Mutating an antibody Fv against a bacterial ABM domain-containing protein

Target sequence: MSQPIYVTAKFRIKTEKLSEANALMQNLITKTLQNEENCISYTYLKNNNVENEFTSFEIWKDADAEANHWTTSHIAEALKQLPEMLETEPEINKWNRI

Starting Fv: VH: EVQLVQSGAEVKKPGASVKVSCKASGYFPFGQYLYWVRQAPGQGLEWIGEIHPVNGETNFNEKFKSRATLTVDTSTSTAYLELSSLRSEDTAVYYCARFFLTSYWGQGTLVTVSS VL: DIQMTQSPSSLSASVGDRVTITCKASQNVDNKLAWFQQKPGKAPKGLIYSASSLMSGVPSRFSGSGSGTDFTLTISSLQPEDFATYYCQQKYDDPMTFGQGTKVEIK

This is the structural model for those sequences.
């Protein structure tokens, strides 16, 4: 029985880049959901207590779907832009439902 | 924390091949290429090529393209550089590295090519 | 290929001196420029990314500036541990290329 893989990627954005980063995150949501058949859910969440802190919240059909995410053109494009926007390296965790 | 640990020093004869390993401990890079760079004694840094840690896609410096092979084994989080048809000018320290907001470099692998 | 040319190739300085190293790209690399420090027998260590952003754990006496083709690394007050070779690197276009290095020696 395959289990969905849950993923969070927590990071902070440079304050002066928040507008640009929001646009990048919205584009990633759209492109991921449009182009990755085995993505069950993909969104970004804002920390209500830390203005510049965000996490992705992702659900993938299986480990292969999650791995293939990192080979997509929309992720490759985002990774080129992120160094000038990020304050911290993303902290990525993978989870299974209990 | 990410660490890149490379295989030990090698001594080779001209015409032989060498295979250098680079093992990532902890989280393997999230979609970031792993780079291979070398440094001949007393010289600067020279890019050999890069490999995507998931799909194995490579880009090479044209100088090395015919002799270099890059591979990755995702199950062991280990990347490999193989350089064939070695010559004395291939004597160098070979590094694996990852670049993003921070840089992680392996400790380097000395490859000596002598007859 | 984008050539990265550093100046000077070497310099001698005393502890406490302000040191400036320049890096010139043969074509526009926007801000996709990094600086590295390397001591003899050691792997390079990152200092600056995106032309002016200080990497984590790097002392504030290091700073970077520039965009396009002309870039500068500055050490505001040289310390004994700063005697090393410094390299610039562009990641704007393939192949990724490095400057030839600048050796900073004790006077």
């Amino acid at each position: 029985m395959s289990q969905p893989i849950y993923v969070t990627a927590k990071f902070r954005i440079k304050t002066e880049k928040l507008s640009e980063a929001n646009a990048l995150m919205q584009n990633l949501i759209t492109k991921t959901l449009q182009n990755e058949e085995n993505c069950i859910s993909y969104t970004y969440l804002k920390n209500n207590n830390v203005e510049n802190e965000f996490t992705s919240f992702e659900i993938w059909k299986d480990a292969d779907a999650e791995a293939n995410h990192w080979t997509t053109s929309h992720i490759a494009e985002a990774l080129k832009q992120l160094p000038e926007m990020l304050e911290t390296e993303p902290e990525i965790n993978k989870w299974n439902r209990i | 924390e990410v660490q890149l640990v490379q295989s030990g020093a090698e001594v080779k004869k001209p015409g032989a091949s060498v295979k250098v390993s680079c093992k990532a401990s902890g989280y393997f890079p999230f979609g970031q290429y792993l780079y291979w760079v070398r440094q001949a004694p007393g010289q600067g840094l020279e890019w050999i090529g890069e490999i995507h840690p998931v799909n194995g896609e490579t880009n090479f410096n044209e100088k090395f393209k015919s002799r270099a092979t890059l591979t990755v084994d995702t199950s062991t989080s280990t990347a490999y550089l193989e350089l064939s048809s070695l010559r004395s000018e291939d004597t160098a320290v070979y590094y694996c590295a990852r670049f993003f907001l921070t840089s992680y470099w392996g400790q380097g692998t000395l490859v000596t090519v002598s007859s | 290929d984008i050539q990265m040319t550093q100046s000077p190739s070497s310099l001698s300085a005393s502890v406490g001196d302000r040191v400036t190293i320049t890096c010139k790209a043969s074509q526009n690399v926007d801000n996709k420029l990094a600086w590295f420090q390397q001591k003899p027998g050691k792997a390079p260590k990152g200092l600056i990314y995106s032309a002016s952003s200080l990497m984590s754990g790097v002392p504030s006496r290091f700073s970077g500036s520039g965009s396009g083709t002309d870039f500068t690394l500055t050490i505001s007050s040289l310390q004994p541990e700063d005697f090393a070779t410094y390299y610039c690197q562009q990641k704007y276009d393939d192949p990724m290329t490095f400057g030839q290095g600048t050796k900073v020696e004790i006077k």

The site combines helical residues of the target, including A67, W70, T71, L79, P83 and E84, with a loop running from L86 to P90, the strand residue I92 and, from another loop, K14. In the starting model, the first two VH loops lie against W70 and its neighbours, while CDR-H3 covers P83 and L86 and makes polar contacts with E89. VL reaches E84 and K14.

Binder residues always carry VH or VL, and residues without a chain label belong to the target. Numbering is sequential along each chain. Each variant is compared with the parent sequence, meaning the best design so far. All structures and binding effects described here are computed, and however reasonable they look, none has been measured.

1. VH G31→P, in CDR-H1, leaves predicted binding about the same. The glycine only grazes W70 and L79, whereas the proline ring rests against W70. Elsewhere, the salt bridge between VH R98 and E89 disappears. The added packing and the missing ion pair may offset each other, and the parent sequence is kept.

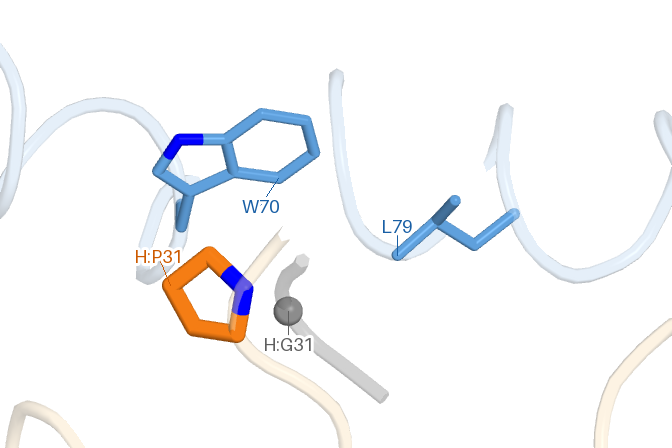
VH G31→P beside target W70 and L79, with the old side chain in gray, the new one in orange and target residues in blue. Each close-up shows one of several predicted models, with close polar atoms joined by dashes; the text goes by what most predictions agree on, which may be fewer bonds.

2. VH V54→I with VH L101→N gives a large predicted loss. In the parent sequence, VH V54 in CDR-H2 packs against A67 and T71. VH L101 in CDR-H3 lies against P83, L86, T88 and E89, with a backbone hydrogen bond to E89. The variant has no reliable bound structure, so its contacts cannot be read. A polar amide may be a poor partner for P83 and L86, or isoleucine may crowd the helix, but the two effects cannot be separated.

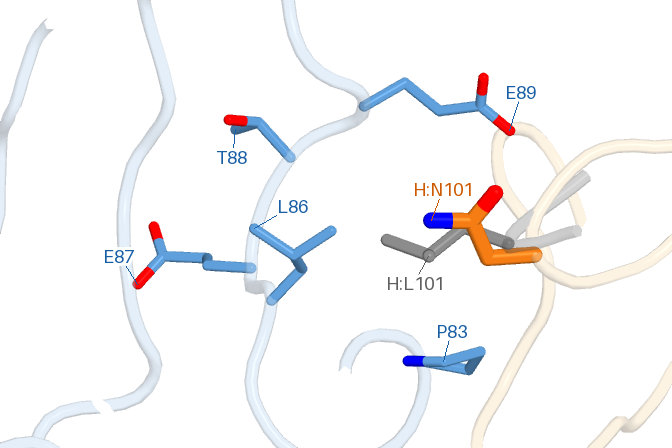
VH L101→N, laid onto the parent's pose, near target P83, L86, T88 and E89.

3. A large predicted loss follows VH V54→S with VH T102→W. The model no longer places the Fv with any certainty. In the parent sequence, VH T102 in CDR-H3 hydrogen-bonds to E89 through both backbone and side chain. Tryptophan replaces its hydroxyl with a bulky ring, while serine offers less nonpolar surface to A67 and T71 than valine does. Either could be responsible.

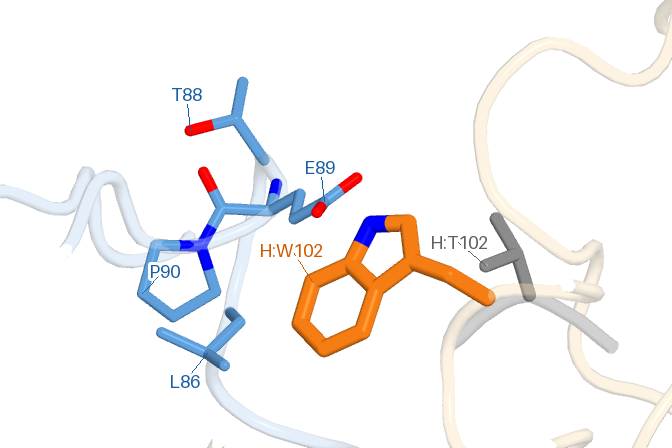
VH T102→W near target L86, T88, E89 and P90.

4. Combining VH Y27→P with VL Y49→S produces a large predicted loss. VH Y27, in CDR-H1, had packed against I92, and the framework residue VL Y49 had brushed K14, P83 and L86. No dependable binding geometry emerges for the variant. Both mutations remove an aromatic ring, and proline also restricts the backbone, so the cause may be lost packing, altered loop shape or both.

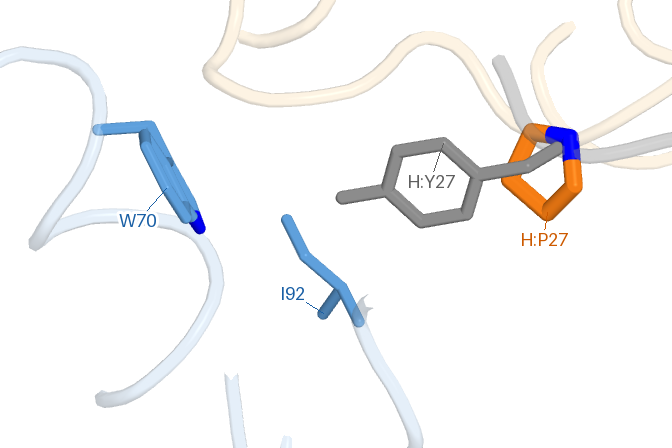
VH Y27→P near target W70 and I92.

5. VH L101→V brings a predicted gain. Valine keeps the packing against P83 and L86 but, in this model, gives up leucine's contacts with T88 and E89, including the backbone hydrogen bond. The neighbouring VH F100 now reaches L82 and VL S50 meets E84, while VH F30 leaves P90. A shorter side chain that is still hydrophobic may let CDR-H3 settle more closely against the helix. This variant becomes the parent sequence.

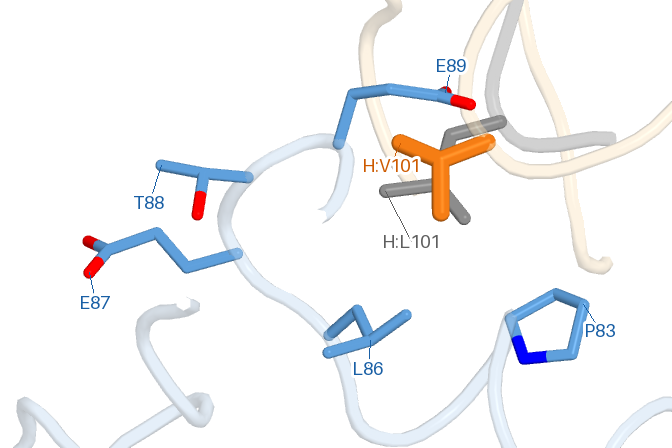
VH L101→V beside target P83, L86, T88 and E89.

6. VH H52→Y together with VL N31→R results in a large predicted loss. The tyrosine, in CDR-H2, retains histidine's hydrogen bond to the backbone of W70 and also packs against that residue. In CDR-L1, asparagine had hydrogen-bonded to E84, but arginine hardly reaches it despite the complementary charge. VH V101 also loses P83. The two larger side chains may shift the interface, though this variant cannot apportion the effect.

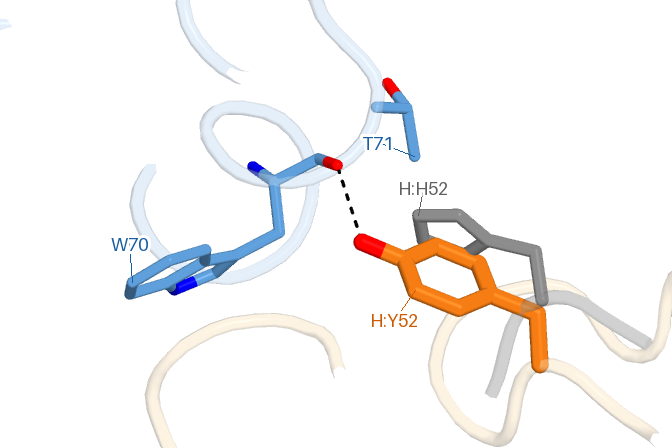
VH H52→Y beside target W70 and T71.

7. With VH V54→P and VL D93→S, the result is a large predicted loss. Proline packs against W70 in place of valine's partners, A67 and T71. VH H52 loses its hydrogen bond to the W70 backbone, VH N55 leaves T71, and VH V101 leaves P83. VL position 93, in CDR-L3, has no lasting target contact as either residue. The pattern points toward a disturbed CDR-H2, without excluding an indirect effect from VL.

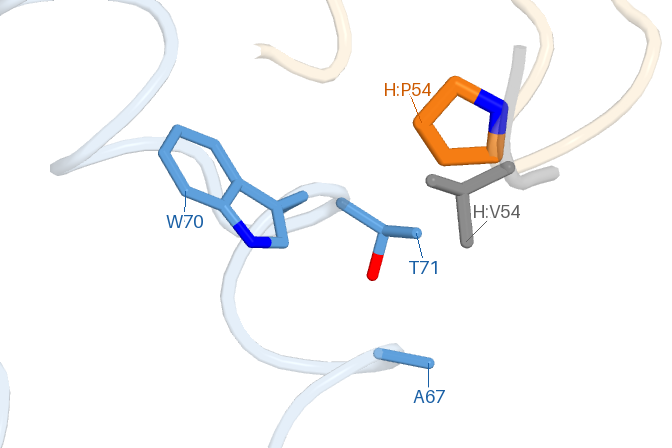
VH V54→P among target A67, W70 and T71.

8. VH V54→P alone gives a large predicted loss. Proline again trades A67 and T71 for W70, and the VH H52 hydrogen bond again breaks. VH F30 also loses W70 and I92. The proline is therefore enough to do the damage without the VL mutation. Its fixed backbone angle and lack of an amide hydrogen probably reshape the loop that lies along this helix.

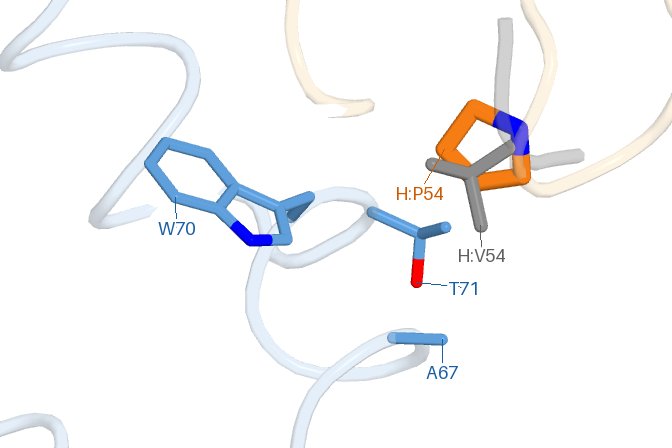
The single mutation VH V54→P with target A67, W70 and T71.

9. On its own, VH H52→Y leads to a large predicted loss. The hydrogen bond to the W70 backbone survives, but its surroundings change. VH V54 gains W70 and loses T71, VH F30 loses I92, and VH F100 loses L82. The longer tyrosine appears to keep the bond at the cost of displacing other packing, which suggests that histidine's size matters as well as its ability to hydrogen-bond.

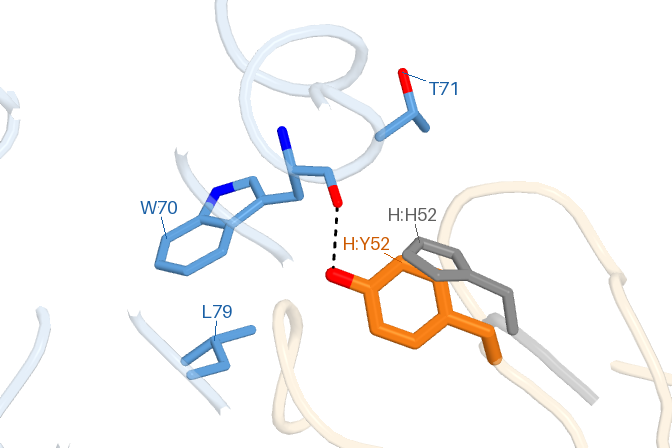
The single mutation VH H52→Y with target W70, T71 and L79.

10. VH Q32→L with VL S52→T yields a predicted gain. Glutamine in CDR-H1 only skims L79, whereas leucine packs against it, pairing two hydrophobic side chains. VL position 52, in CDR-L2, stays out of regular contact before and after, and VL S50 loses its contact with E84. The leucine is the more direct explanation, although it is not tested alone. Both mutations enter the parent sequence.

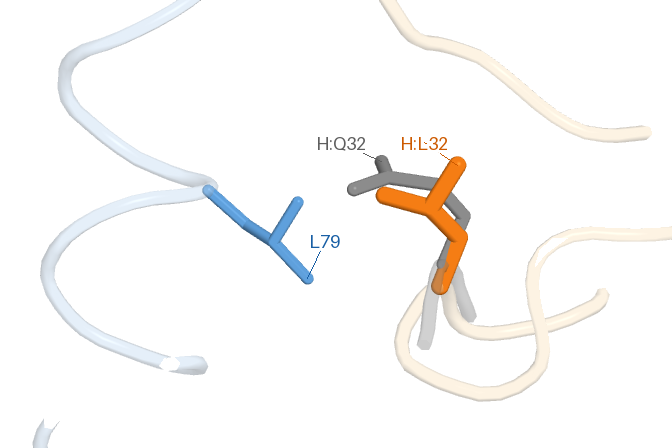
VH Q32→L beside target L79.

11. A predicted gain comes from VH P29→S with VL N31→S. The CDR-H1 proline had lightly touched I92, and its replacement makes no stable contact. In VL, serine gives up asparagine's hydrogen bond to E84 and only grazes that residue. Nearby, however, VL K32 gains a hydrogen bond to the backbone of K80, and VL S50 returns to E84. The benefit seems indirect, perhaps from a freer CDR-H1 or more room around VL K32. Both mutations are carried forward.

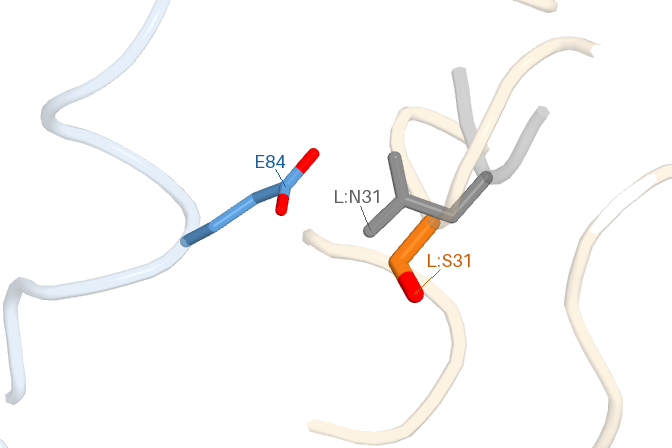
VL N31→S beside target E84.

12. VH F30→P with VH G31→V causes a large predicted loss. Proline still contacts W70 and I92, as phenylalanine did, and valine packs against L79 and P90 where glycine made only glancing contacts. VH V101 gains E87 and VL Y49 gains K14. Against this, VH L32 loses L79, and VH H52 loses both T71 and its hydrogen bond to the W70 backbone. The valine may displace the neighbouring leucine, or the proline may bend CDR-H1. In either case, the new contacts do not appear to compensate for the established ones.

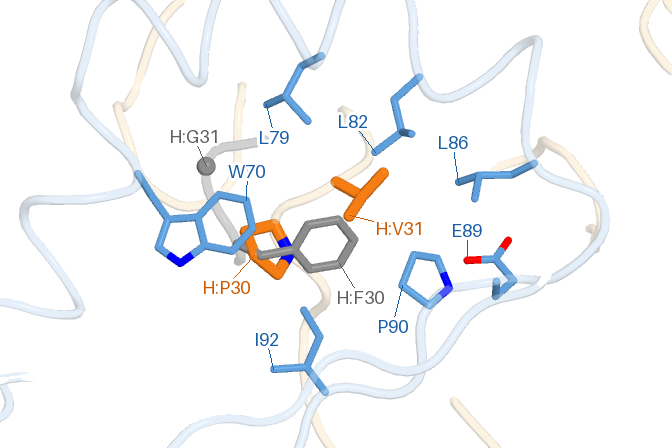
VH F30→P and VH G31→V near target W70, L79, P90 and I92.

13. The charge reversal VH R98→E gives a large predicted loss. This CDR-H3 arginine forms a salt bridge with E89 in the parent sequence, and the variant has no trustworthy bound arrangement. Glutamate would put two negative charges close together. Since variant 1 lost the bridge with little net effect, repulsion or a change in loop structure may matter more than the missing bridge itself.

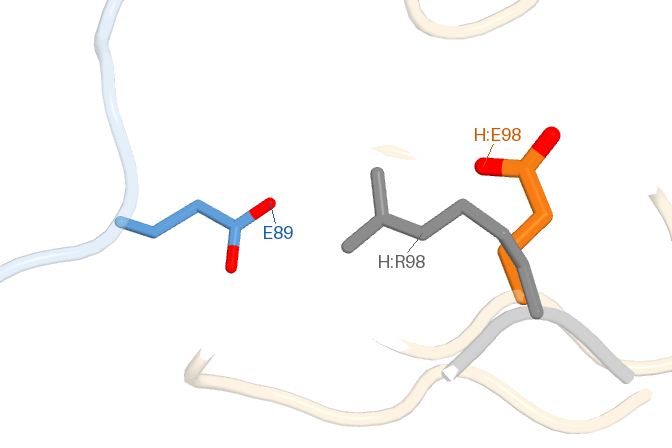
VH R98→E, laid onto the parent's pose, near target E89.

14. Pairing VL S50→Y with VL S53→A produces a large predicted loss. In the parent's CDR-L2, VL S50 sits against E84 and VL S53 hydrogen-bonds to K14. The variant cannot be positioned reliably on the target. Tyrosine may be too large for the space beside the helix, and alanine lacks the hydroxyl that can bond to K14, but neither mutation is isolated.

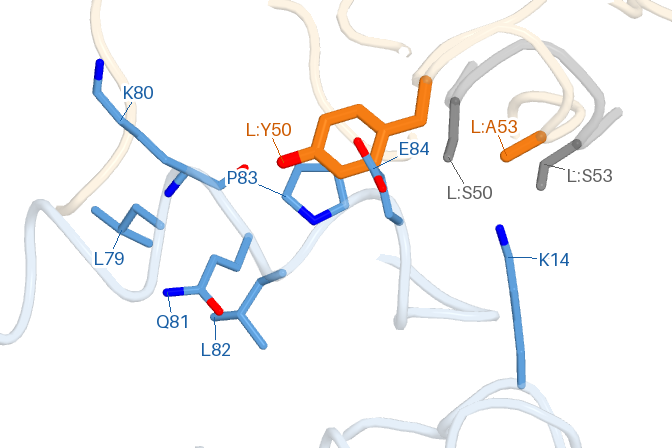
VL S50→Y and VL S53→A, laid onto the parent's pose, near target K14, P83 and E84.

15. VL D30→G makes essentially no difference to predicted binding. Neither residue at this CDR-L1 position holds a contact with the target. The adjacent VL S31 gains a hydrogen bond to E84, with no evident benefit overall, and the parent sequence stays as it is.

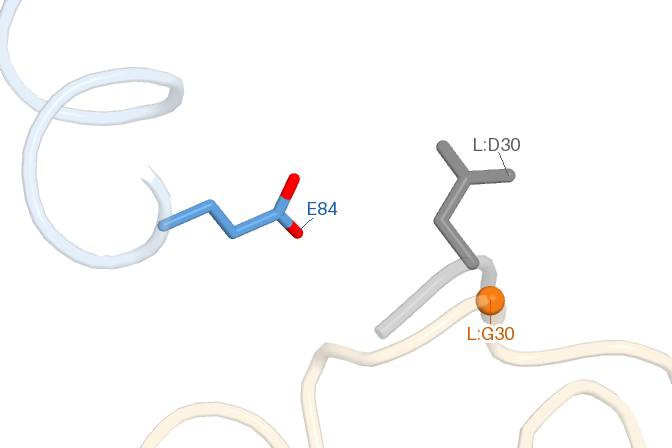
VL D30→G near target E84.

The best design is variant 11, which shows a large predicted gain over the start and a confidently modelled interface. It carries VH P29→S, VH Q32→L, VH L101→V, VL N31→S and VL S52→T.

Final Fv: VH: EVQLVQSGAEVKKPGASVKVSCKASGYFSFGLYLYWVRQAPGQGLEWIGEIHPVNGETNFNEKFKSRATLTVDTSTSTAYLELSSLRSEDTAVYYCARFFVTSYWGQGTLVTVSS VL: DIQMTQSPSSLSASVGDRVTITCKASQNVDSKLAWFQQKPGKAPKGLIYSATSLMSGVPSRFSGSGSGTDFTLTISSLQPEDFATYYCQQKYDDPMTFGQGTKVEIK

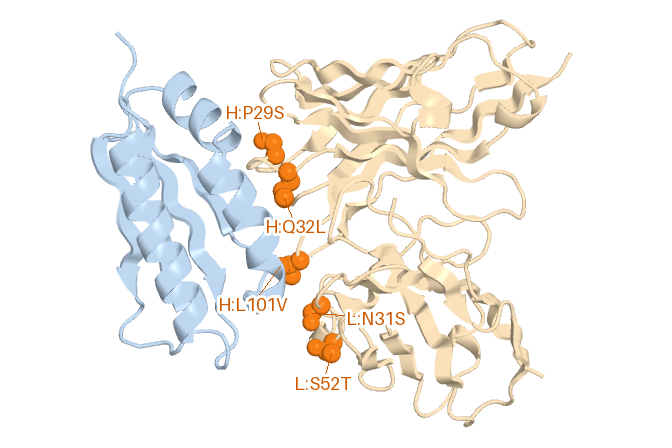
The whole final complex, with the target in pale blue, the Fv in pale orange and side chains that differ from the start as orange spheres.

The predictions favor a hydrophobic centre with closely fitted side chains. In the final model, VH F100 covers L79, L82, P83, L86 and P90, with leucine at VH 32 against L79. Valine is preferred to leucine at VH 101, where it packs against P83, L86, T88 and E89. Aromatic residues line the adjoining surface: VH F30 meets W70 and I92, while VH Y27 packs against I92 and K94 and hydrogen-bonds to E66 and W70. Along the A67 to T71 helix, the favored arrangement is a compact hydrogen-bonding ring at VH 52 and valine at VH 54, with VH N55 against T71.

Around this centre, the models favor complementary polar groups. E89 pairs with the positive VH R98 and with the hydroxyl and backbone of VH T102. VL K32 forms a salt bridge with E84 and bonds to the K80 backbone, with small serines nearby at VL 31 and VL 50. VL S53 bonds to K14, and VL Y49 packs against P83 and bonds to the L86 backbone.

The clearest things to avoid, according to the predictions, are proline at VH 54, tyrosine at VH 52 and a negative charge at VH 98. Bulky residues at VH 102 or VL 50, a polar residue at VH 101 and proline at VH 27 or VH 30 are also suspect, although each appears only alongside another mutation.